Biochemist: The surface this minibinder covers is a helix, the loop after it and the neighbouring strands of RuvC, the bacterial enzyme that resolves Holliday junctions.

The target sequence is: MIVAGIDPGLQNTGLAIVKKMDQSVELVQYHLVKNKQSDSFDARLKTIYDQIFDFFRSFRPDVVALEEVFYAKNAQVALKMGHARGVAILAAANSGIPVVEYSPREIKLSVTGNGNASKYQVQQMILKILGITEIPETFDITDAMAAAYCHSQRAKT

The starting binder, 63 residues long, is: QNPREFQLATPERRALKQRLFELLIKYRGSPKSPRLFQITDDYNDGKLSKEETQRQIKALLAQ

Structural biologist: That patch mixes acidic, basic and aromatic side chains. All the structures and outcomes here are computed, so experiments might show something different.

Biochemist: The binder's loop residue R28 forms salt bridges with target D50 and D54, while S33 in helix 2 has no steady contact. Should R28→K/S33→A go into affinity maturation?

Structural biologist: No, it is predicted to undermine binding severely. The variant finds no reliable position on the target. Lysine keeps the charge but may lack arginine's reach, though the swaps aren't separated.

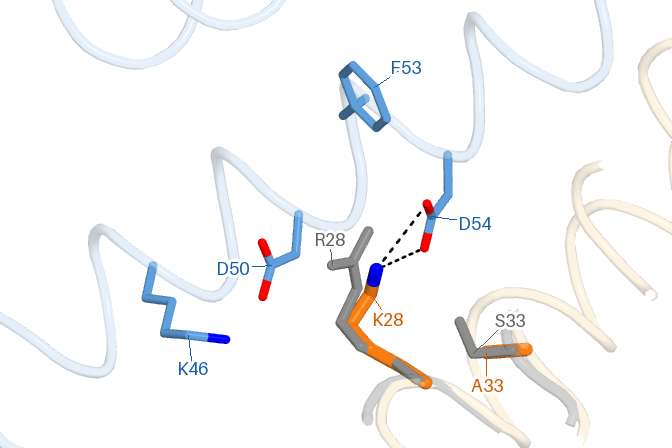
R28→K/S33→A is shown with target D50 and D54, with old side chains gray, new ones orange and target residues blue. These views use one predicted model apiece and draw its polar contacts as dashes; the text counts only contacts that most of the models share.

Biochemist: Does R28→H alone, at that same salt-bridging position, make a better binder?

Structural biologist: No, a far poorer one in the prediction, with no convincing docking. Histidine is shorter and mostly neutral, so it probably cannot span the target's aspartates.

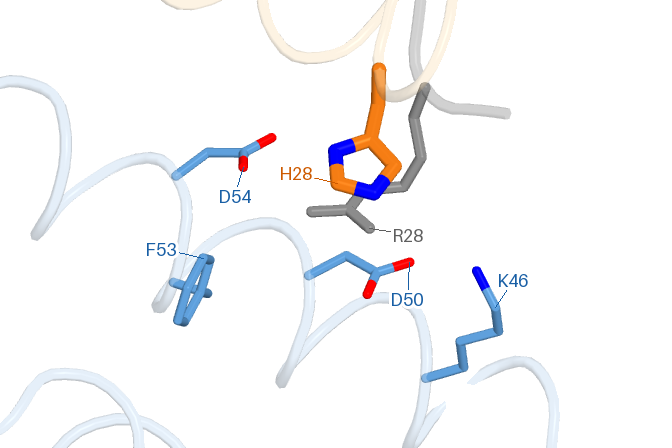
R28→H is shown with target K46, D50, F53 and D54.

Biochemist: F37 in binder helix 2 rests against target F53 and R57. True or false: F37→Y would outperform the baseline.

Structural biologist: True, it is predicted to, and it becomes the baseline. Tyrosine keeps those contacts and also touches and hydrogen-bonds to target D54, while binder R28 gains a hydrogen bond to the backbone of target D50. The hydroxyl seems to add a polar partner without sacrificing the ring's packing.

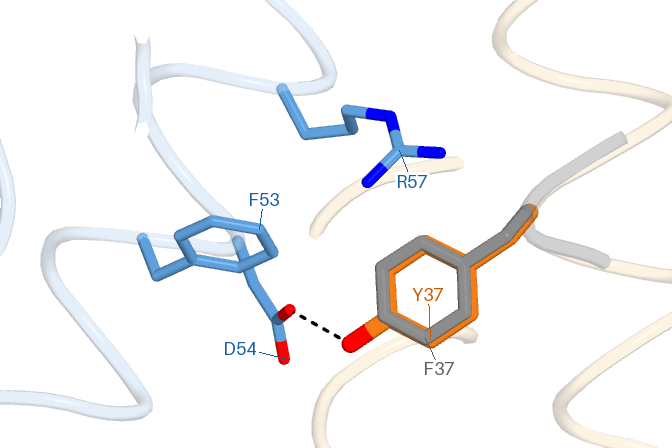
F37→Y is shown with target F53, D54 and R57.

Biochemist: R28→L/Y37→D replaces both of those partners of target D54. Does it weaken binding?

Structural biologist: Yes, predicted binding is much weaker, with no dependable complex. Removing a positive charge and adding a negative one beside an acidic patch could both hurt.

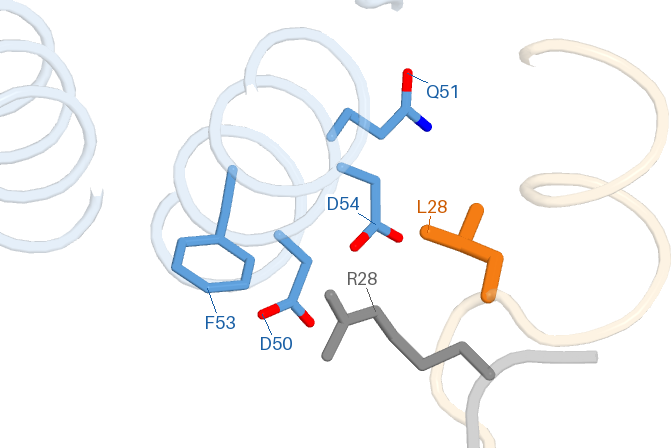
R28→L is overlaid on the earlier pose, near target D50, Q51, F53 and D54.

Biochemist: L24 in binder helix 1 lies against target D54. Where does L24→F/R28→L, which also replaces the bridging arginine, land relative to the baseline?

Structural biologist: Far below it in the modelling, without a settled placement. Losing the salt bridges might be enough, so this says little about phenylalanine.

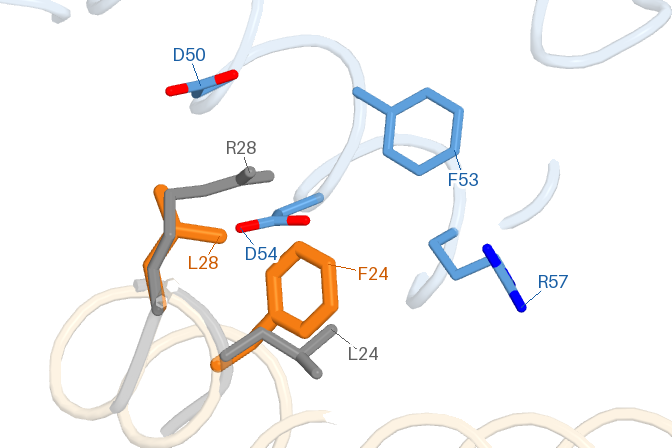
L24→F/R28→L is overlaid on the earlier pose, near target D50, D54 and R57.

Biochemist: In binder helix 1, K17 hydrogen-bonds to target S58 and touches F59, while F21 nestles against target H31, D54 and F55. Should K17→L/F21→P go forward?

Structural biologist: No, it is expected to damage binding badly, and no clear binding mode emerges. I suspect proline, which removes the aromatic ring and tends to break helices, but it isn't tested alone.

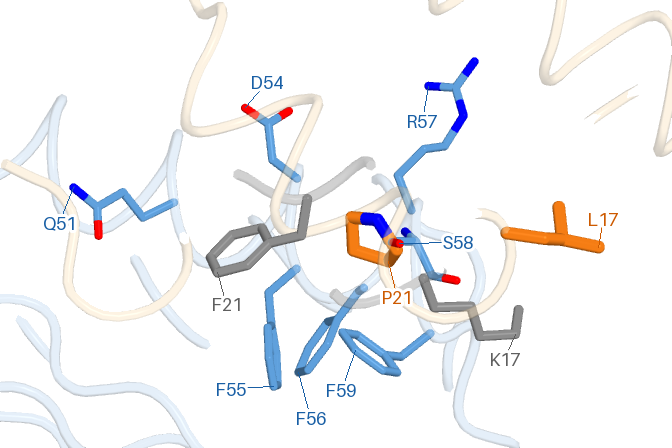
K17→L/F21→P is overlaid on the earlier pose, near target D54, F55, S58 and F59.

Biochemist: Is L24→E, replacing the leucine against target D54, a better binder than the baseline?

Structural biologist: No, it is predicted to be far poorer, and its placement is uncertain. A carboxylate there would probably repel the aspartate, which a neutral side chain can cover.

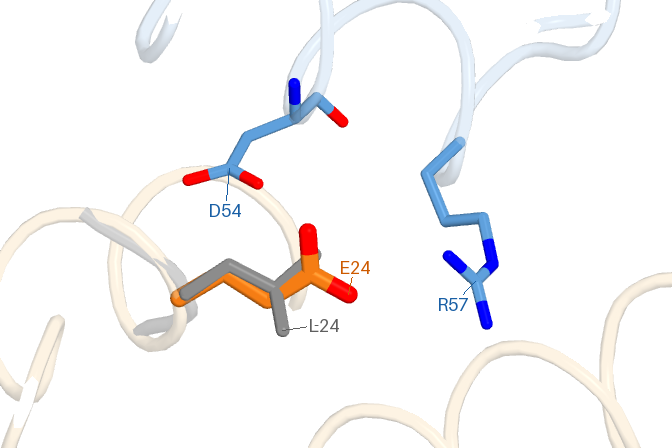
L24→E is overlaid on the earlier pose, beside target D54 and R57.

Biochemist: E5, in the binder's opening loop, touches target I2 and sits near the like-charged D62. D45 in binder helix 2 pairs with target R60. True or false: E5→K/D45→E would outperform the baseline.

Structural biologist: False, it is predicted to underperform badly. Binder K5 has no steady partner, and E45 only grazes target R60. The binder shifts, and its L8 leaves target I2. The salt bridge may depend on side-chain length, though either swap could be responsible.

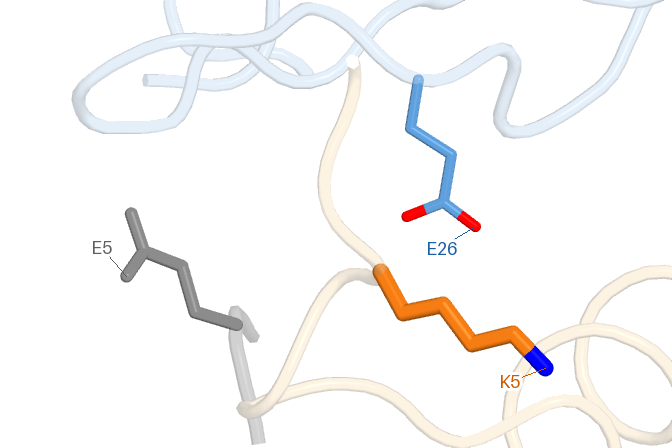
E5→K is shown near target E26, with the old binder overlaid on the new pose.

Biochemist: D41 in binder helix 2 forms salt bridges with target R57 and R60, as binder R28 does with the aspartates. Does R28→F/D41→Y weaken binding?

Structural biologist: Yes, greatly, according to the prediction, which yields no trustworthy arrangement. Aromatic rings presumably cannot replace charge pairing at either end of the target helix.

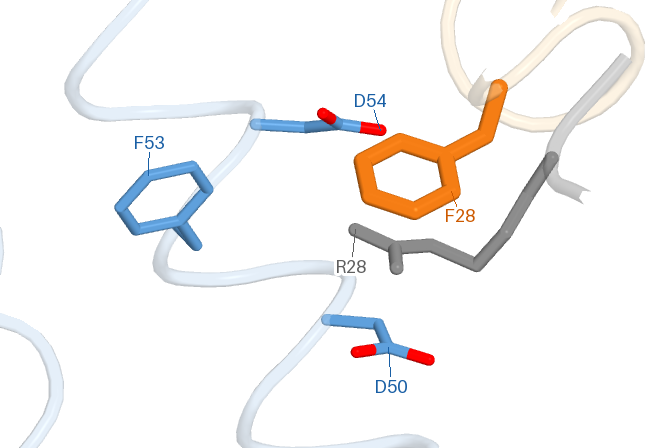
R28→F is shown with target D50, F53 and D54.

Biochemist: Where does D45→Y land, changing only that partner of target R60?

Structural biologist: Far below the baseline in predicted binding. Tyrosine leans on R60, but the salt bridge is gone and the binder shifts, separating its R14 from target E26 and its L8 from target I2. The aspartate may help hold the whole interface in register.

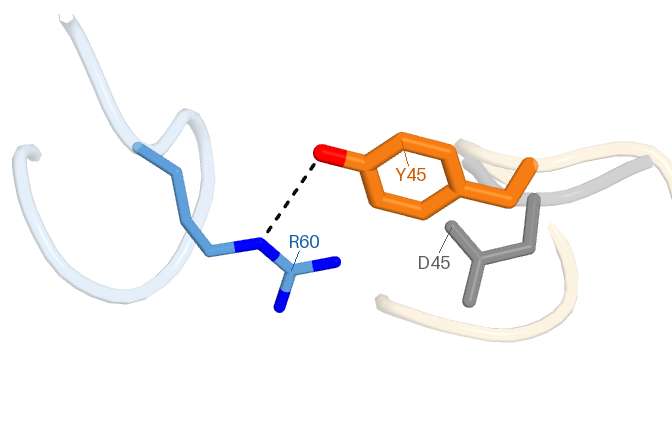
D45→Y is shown with target R60, with the old binder overlaid on the new pose.

Biochemist: Binder K17 contacts target S58 and F59, and binder L24 covers target D54. Should K17→L/L24→M go into affinity maturation?

Structural biologist: Yes, it is predicted to boost binding, and both swaps join the baseline. Binder L17 loses lysine's hydrogen bond to the backbone of target S58, but keeps its own backbone bond and the F59 contact. Binder M24 reaches target S58 as well as D54. Flexible methionine may fit more snugly, though the credit can't be divided.

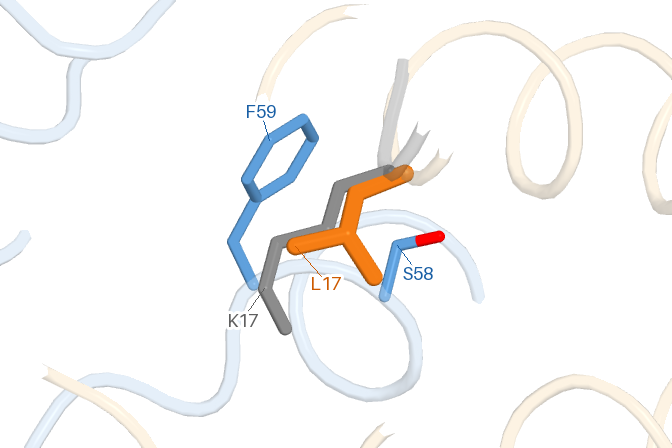
K17→L is shown with target S58 and F59.

Biochemist: Binder E5 now hydrogen-bonds to the backbone of target M1, still close to D62. Is E5→H a better binder?

Structural biologist: No, the computed result is far poorer. Histidine makes no lasting contact, and binder R4 loses its hold on target R60 and D62. Glutamate may help position this loop despite the nearby negative charge.

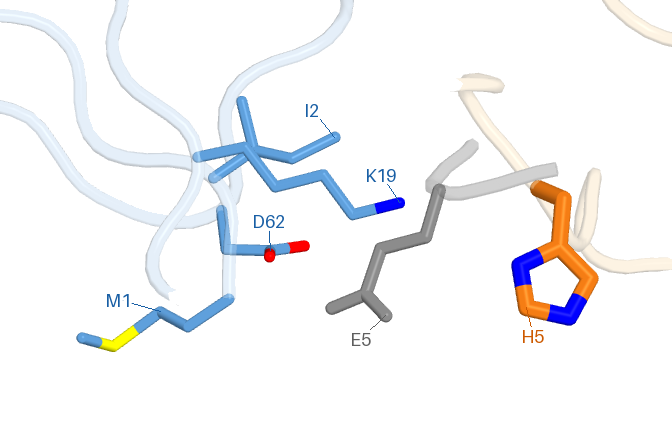
E5→H is shown with target M1, I2, K19 and D62.

Biochemist: N44 in binder helix 2 hydrogen-bonds to the backbone of target R57 and S58 and touches R60, the partner of binder D45. True or false: N44→S/D45→N would outperform the baseline.

Structural biologist: False, it is expected to underperform. Serine hardly reaches those residues, and binder N45 makes a hydrogen bond to target R60 in place of the salt bridge. Shorter reach and lost charge may both contribute.

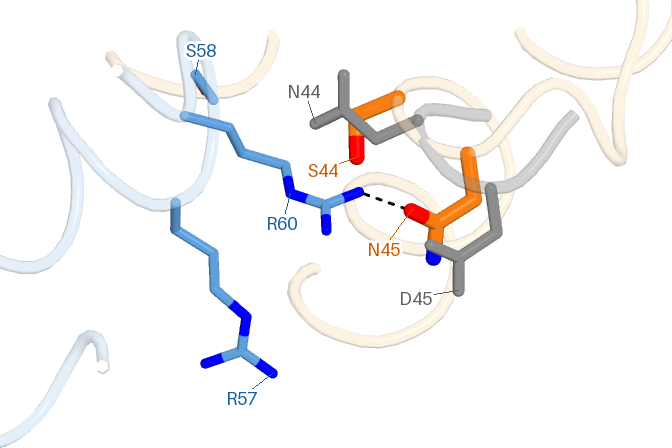
N44→S/D45→N is shown with target R57, S58 and R60.

Biochemist: Q18 in binder helix 1 hydrogen-bonds to target Q29, and binder M24 lies over target D54 and S58. Does Q18→P/M24→Q weaken binding?

Structural biologist: Yes, the modelled loss is large, with no well-defined complex. Proline may distort the helix, and glutamine makes a nonpolar contact polar, so either could be the cause.

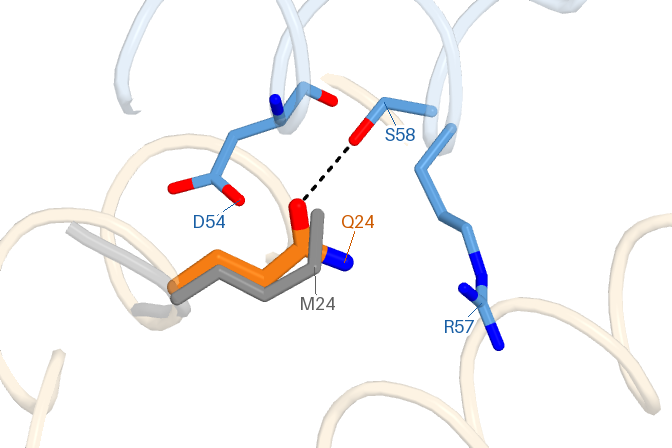
M24→Q is shown with target D54, R57 and S58.

Biochemist: The binder's loop residue L8 touches target I2 and F59, and I25 in binder helix 1 touches target Q51. Binder F21 and Y37 both meet target D54. Where does L8→I/F21→Y/I25→V/Y37→W land?

Structural biologist: Far below the baseline, with no reliable docking predicted. Each swap looks conservative, but the larger rings may crowd the target helix. No single swap can be blamed.

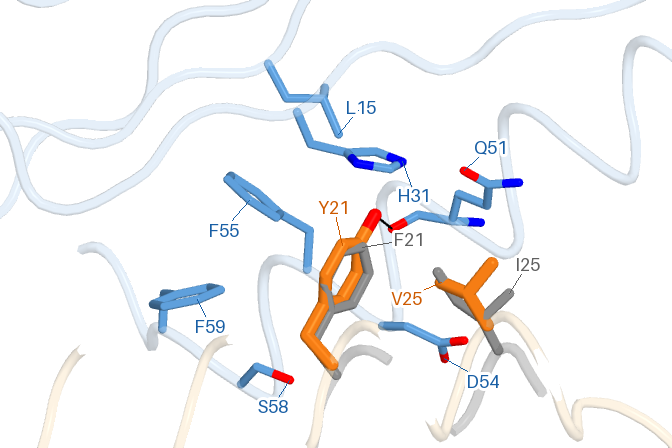
F21→Y/I25→V is shown with target H31, Q51, D54 and F55.

Biochemist: Should F21→W alone go forward, at the site against target H31, D54 and F55?

Structural biologist: No, it is predicted to undermine binding sharply. Tryptophan keeps those contacts, reaches target S58 and F59, and hydrogen-bonds to the backbone of Q51, while binder L8 loses target F59. The contacts don't readily explain so large a drop, though the bigger ring may strain the fit.

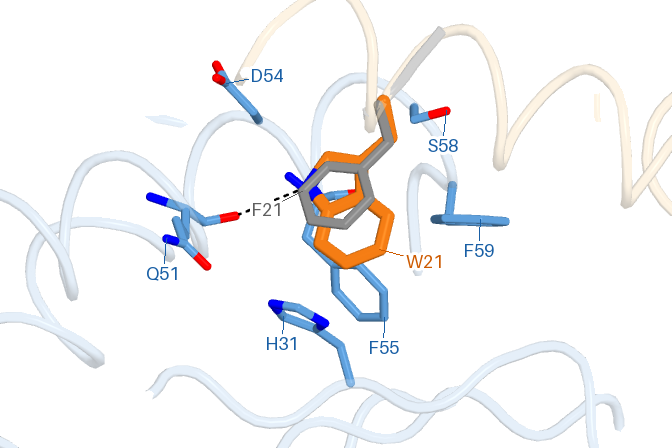
F21→W is shown with target H31, Q51, D54, F55, S58 and F59.

Biochemist: Binder L17 contacts target S58 and F59, and binder I25 meets target Q51. K50 and T53, in binder helix 3, have no steady target contact. Is L17→N/I25→V/K50→A/T53→S a better binder?

Structural biologist: Yes, it is predicted to be better and becomes the baseline. Asparagine keeps leucine's contacts and restores the hydrogen bond to the backbone of target S58. Valine still touches target Q51, the helix 3 positions stay out of contact, and the backbone of binder Q7 gains a hydrogen bond to target K19. The added bonds plausibly help, but no swap is isolated.

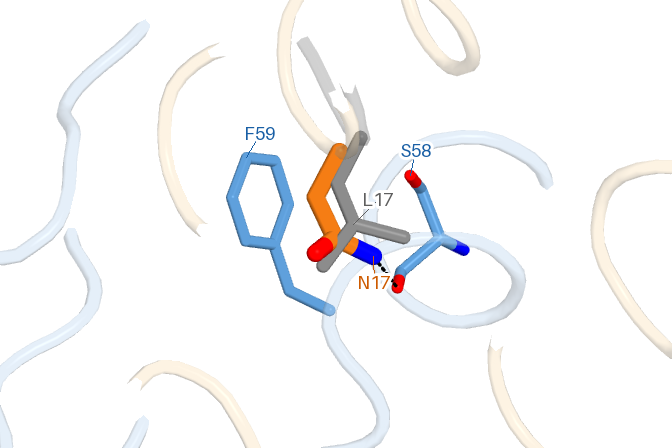
L17→N is shown with target S58 and F59.

Biochemist: Binder N44 still bonds to the backbone of target R57 and S58. True or false: N44→Q would outperform the baseline.

Structural biologist: False, it falls far short in the prediction. Glutamine keeps the bond to target S58 and touches F59, but loses R57 and R60. The binder shifts, losing its L8 packing and its R14 salt bridge. With serine apparently too short and glutamine too long, this site seems to suit asparagine's length.

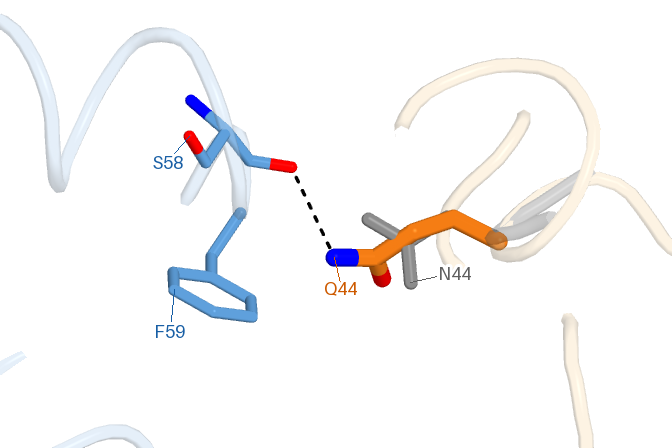
N44→Q is shown with target S58 and F59, with the old binder overlaid on the new pose.

Biochemist: Which design is best overall?

Structural biologist: The one carrying K17→N/L24→M/I25→V/F37→Y/K50→A/T53→S. It is predicted to bind far better than the start, with a confidently modelled interface.

Its sequence is: QNPREFQLATPERRALNQRLFELMVKYRGSPKSPRLYQITDDYNDGKLSAEESQRQIKALLAQ

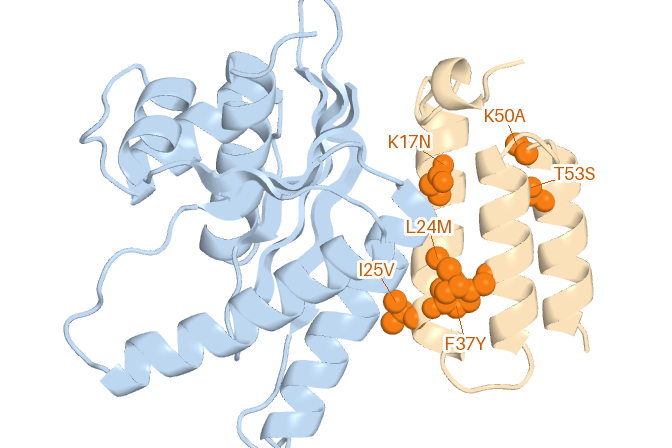
The whole final complex shows the target in pale blue and the binder in pale orange, with side chains that differ from the start as orange spheres.

Biochemist: So what does this target want from a binder?

Structural biologist: The predictions favor matched charges at both ends of the target helix: binder R28 against target D50 and D54, and binder D41 and D45 against the target's R57 and R60. Between them, they favor phenylalanine at binder position 21, a nonpolar side chain such as methionine at 24, and tyrosine at 37 to hydrogen-bond with target D54. Asparagines at binder positions 44 and 17 engage the backbone where the target helix ends, with 17 apparently the more tolerant.

At the edge, the best design pairs its R4 and R14 with target D62 and E26, rests its L8 on a hydrophobic patch, and keeps its E5. The predictions argue against replacing binder R28 or D45, putting an acid at 24, enlarging the ring at 21 or changing the length at 44, and probably against proline in helix 1. They favor side chains of suitable length and charge over ones that simply touch more of the target.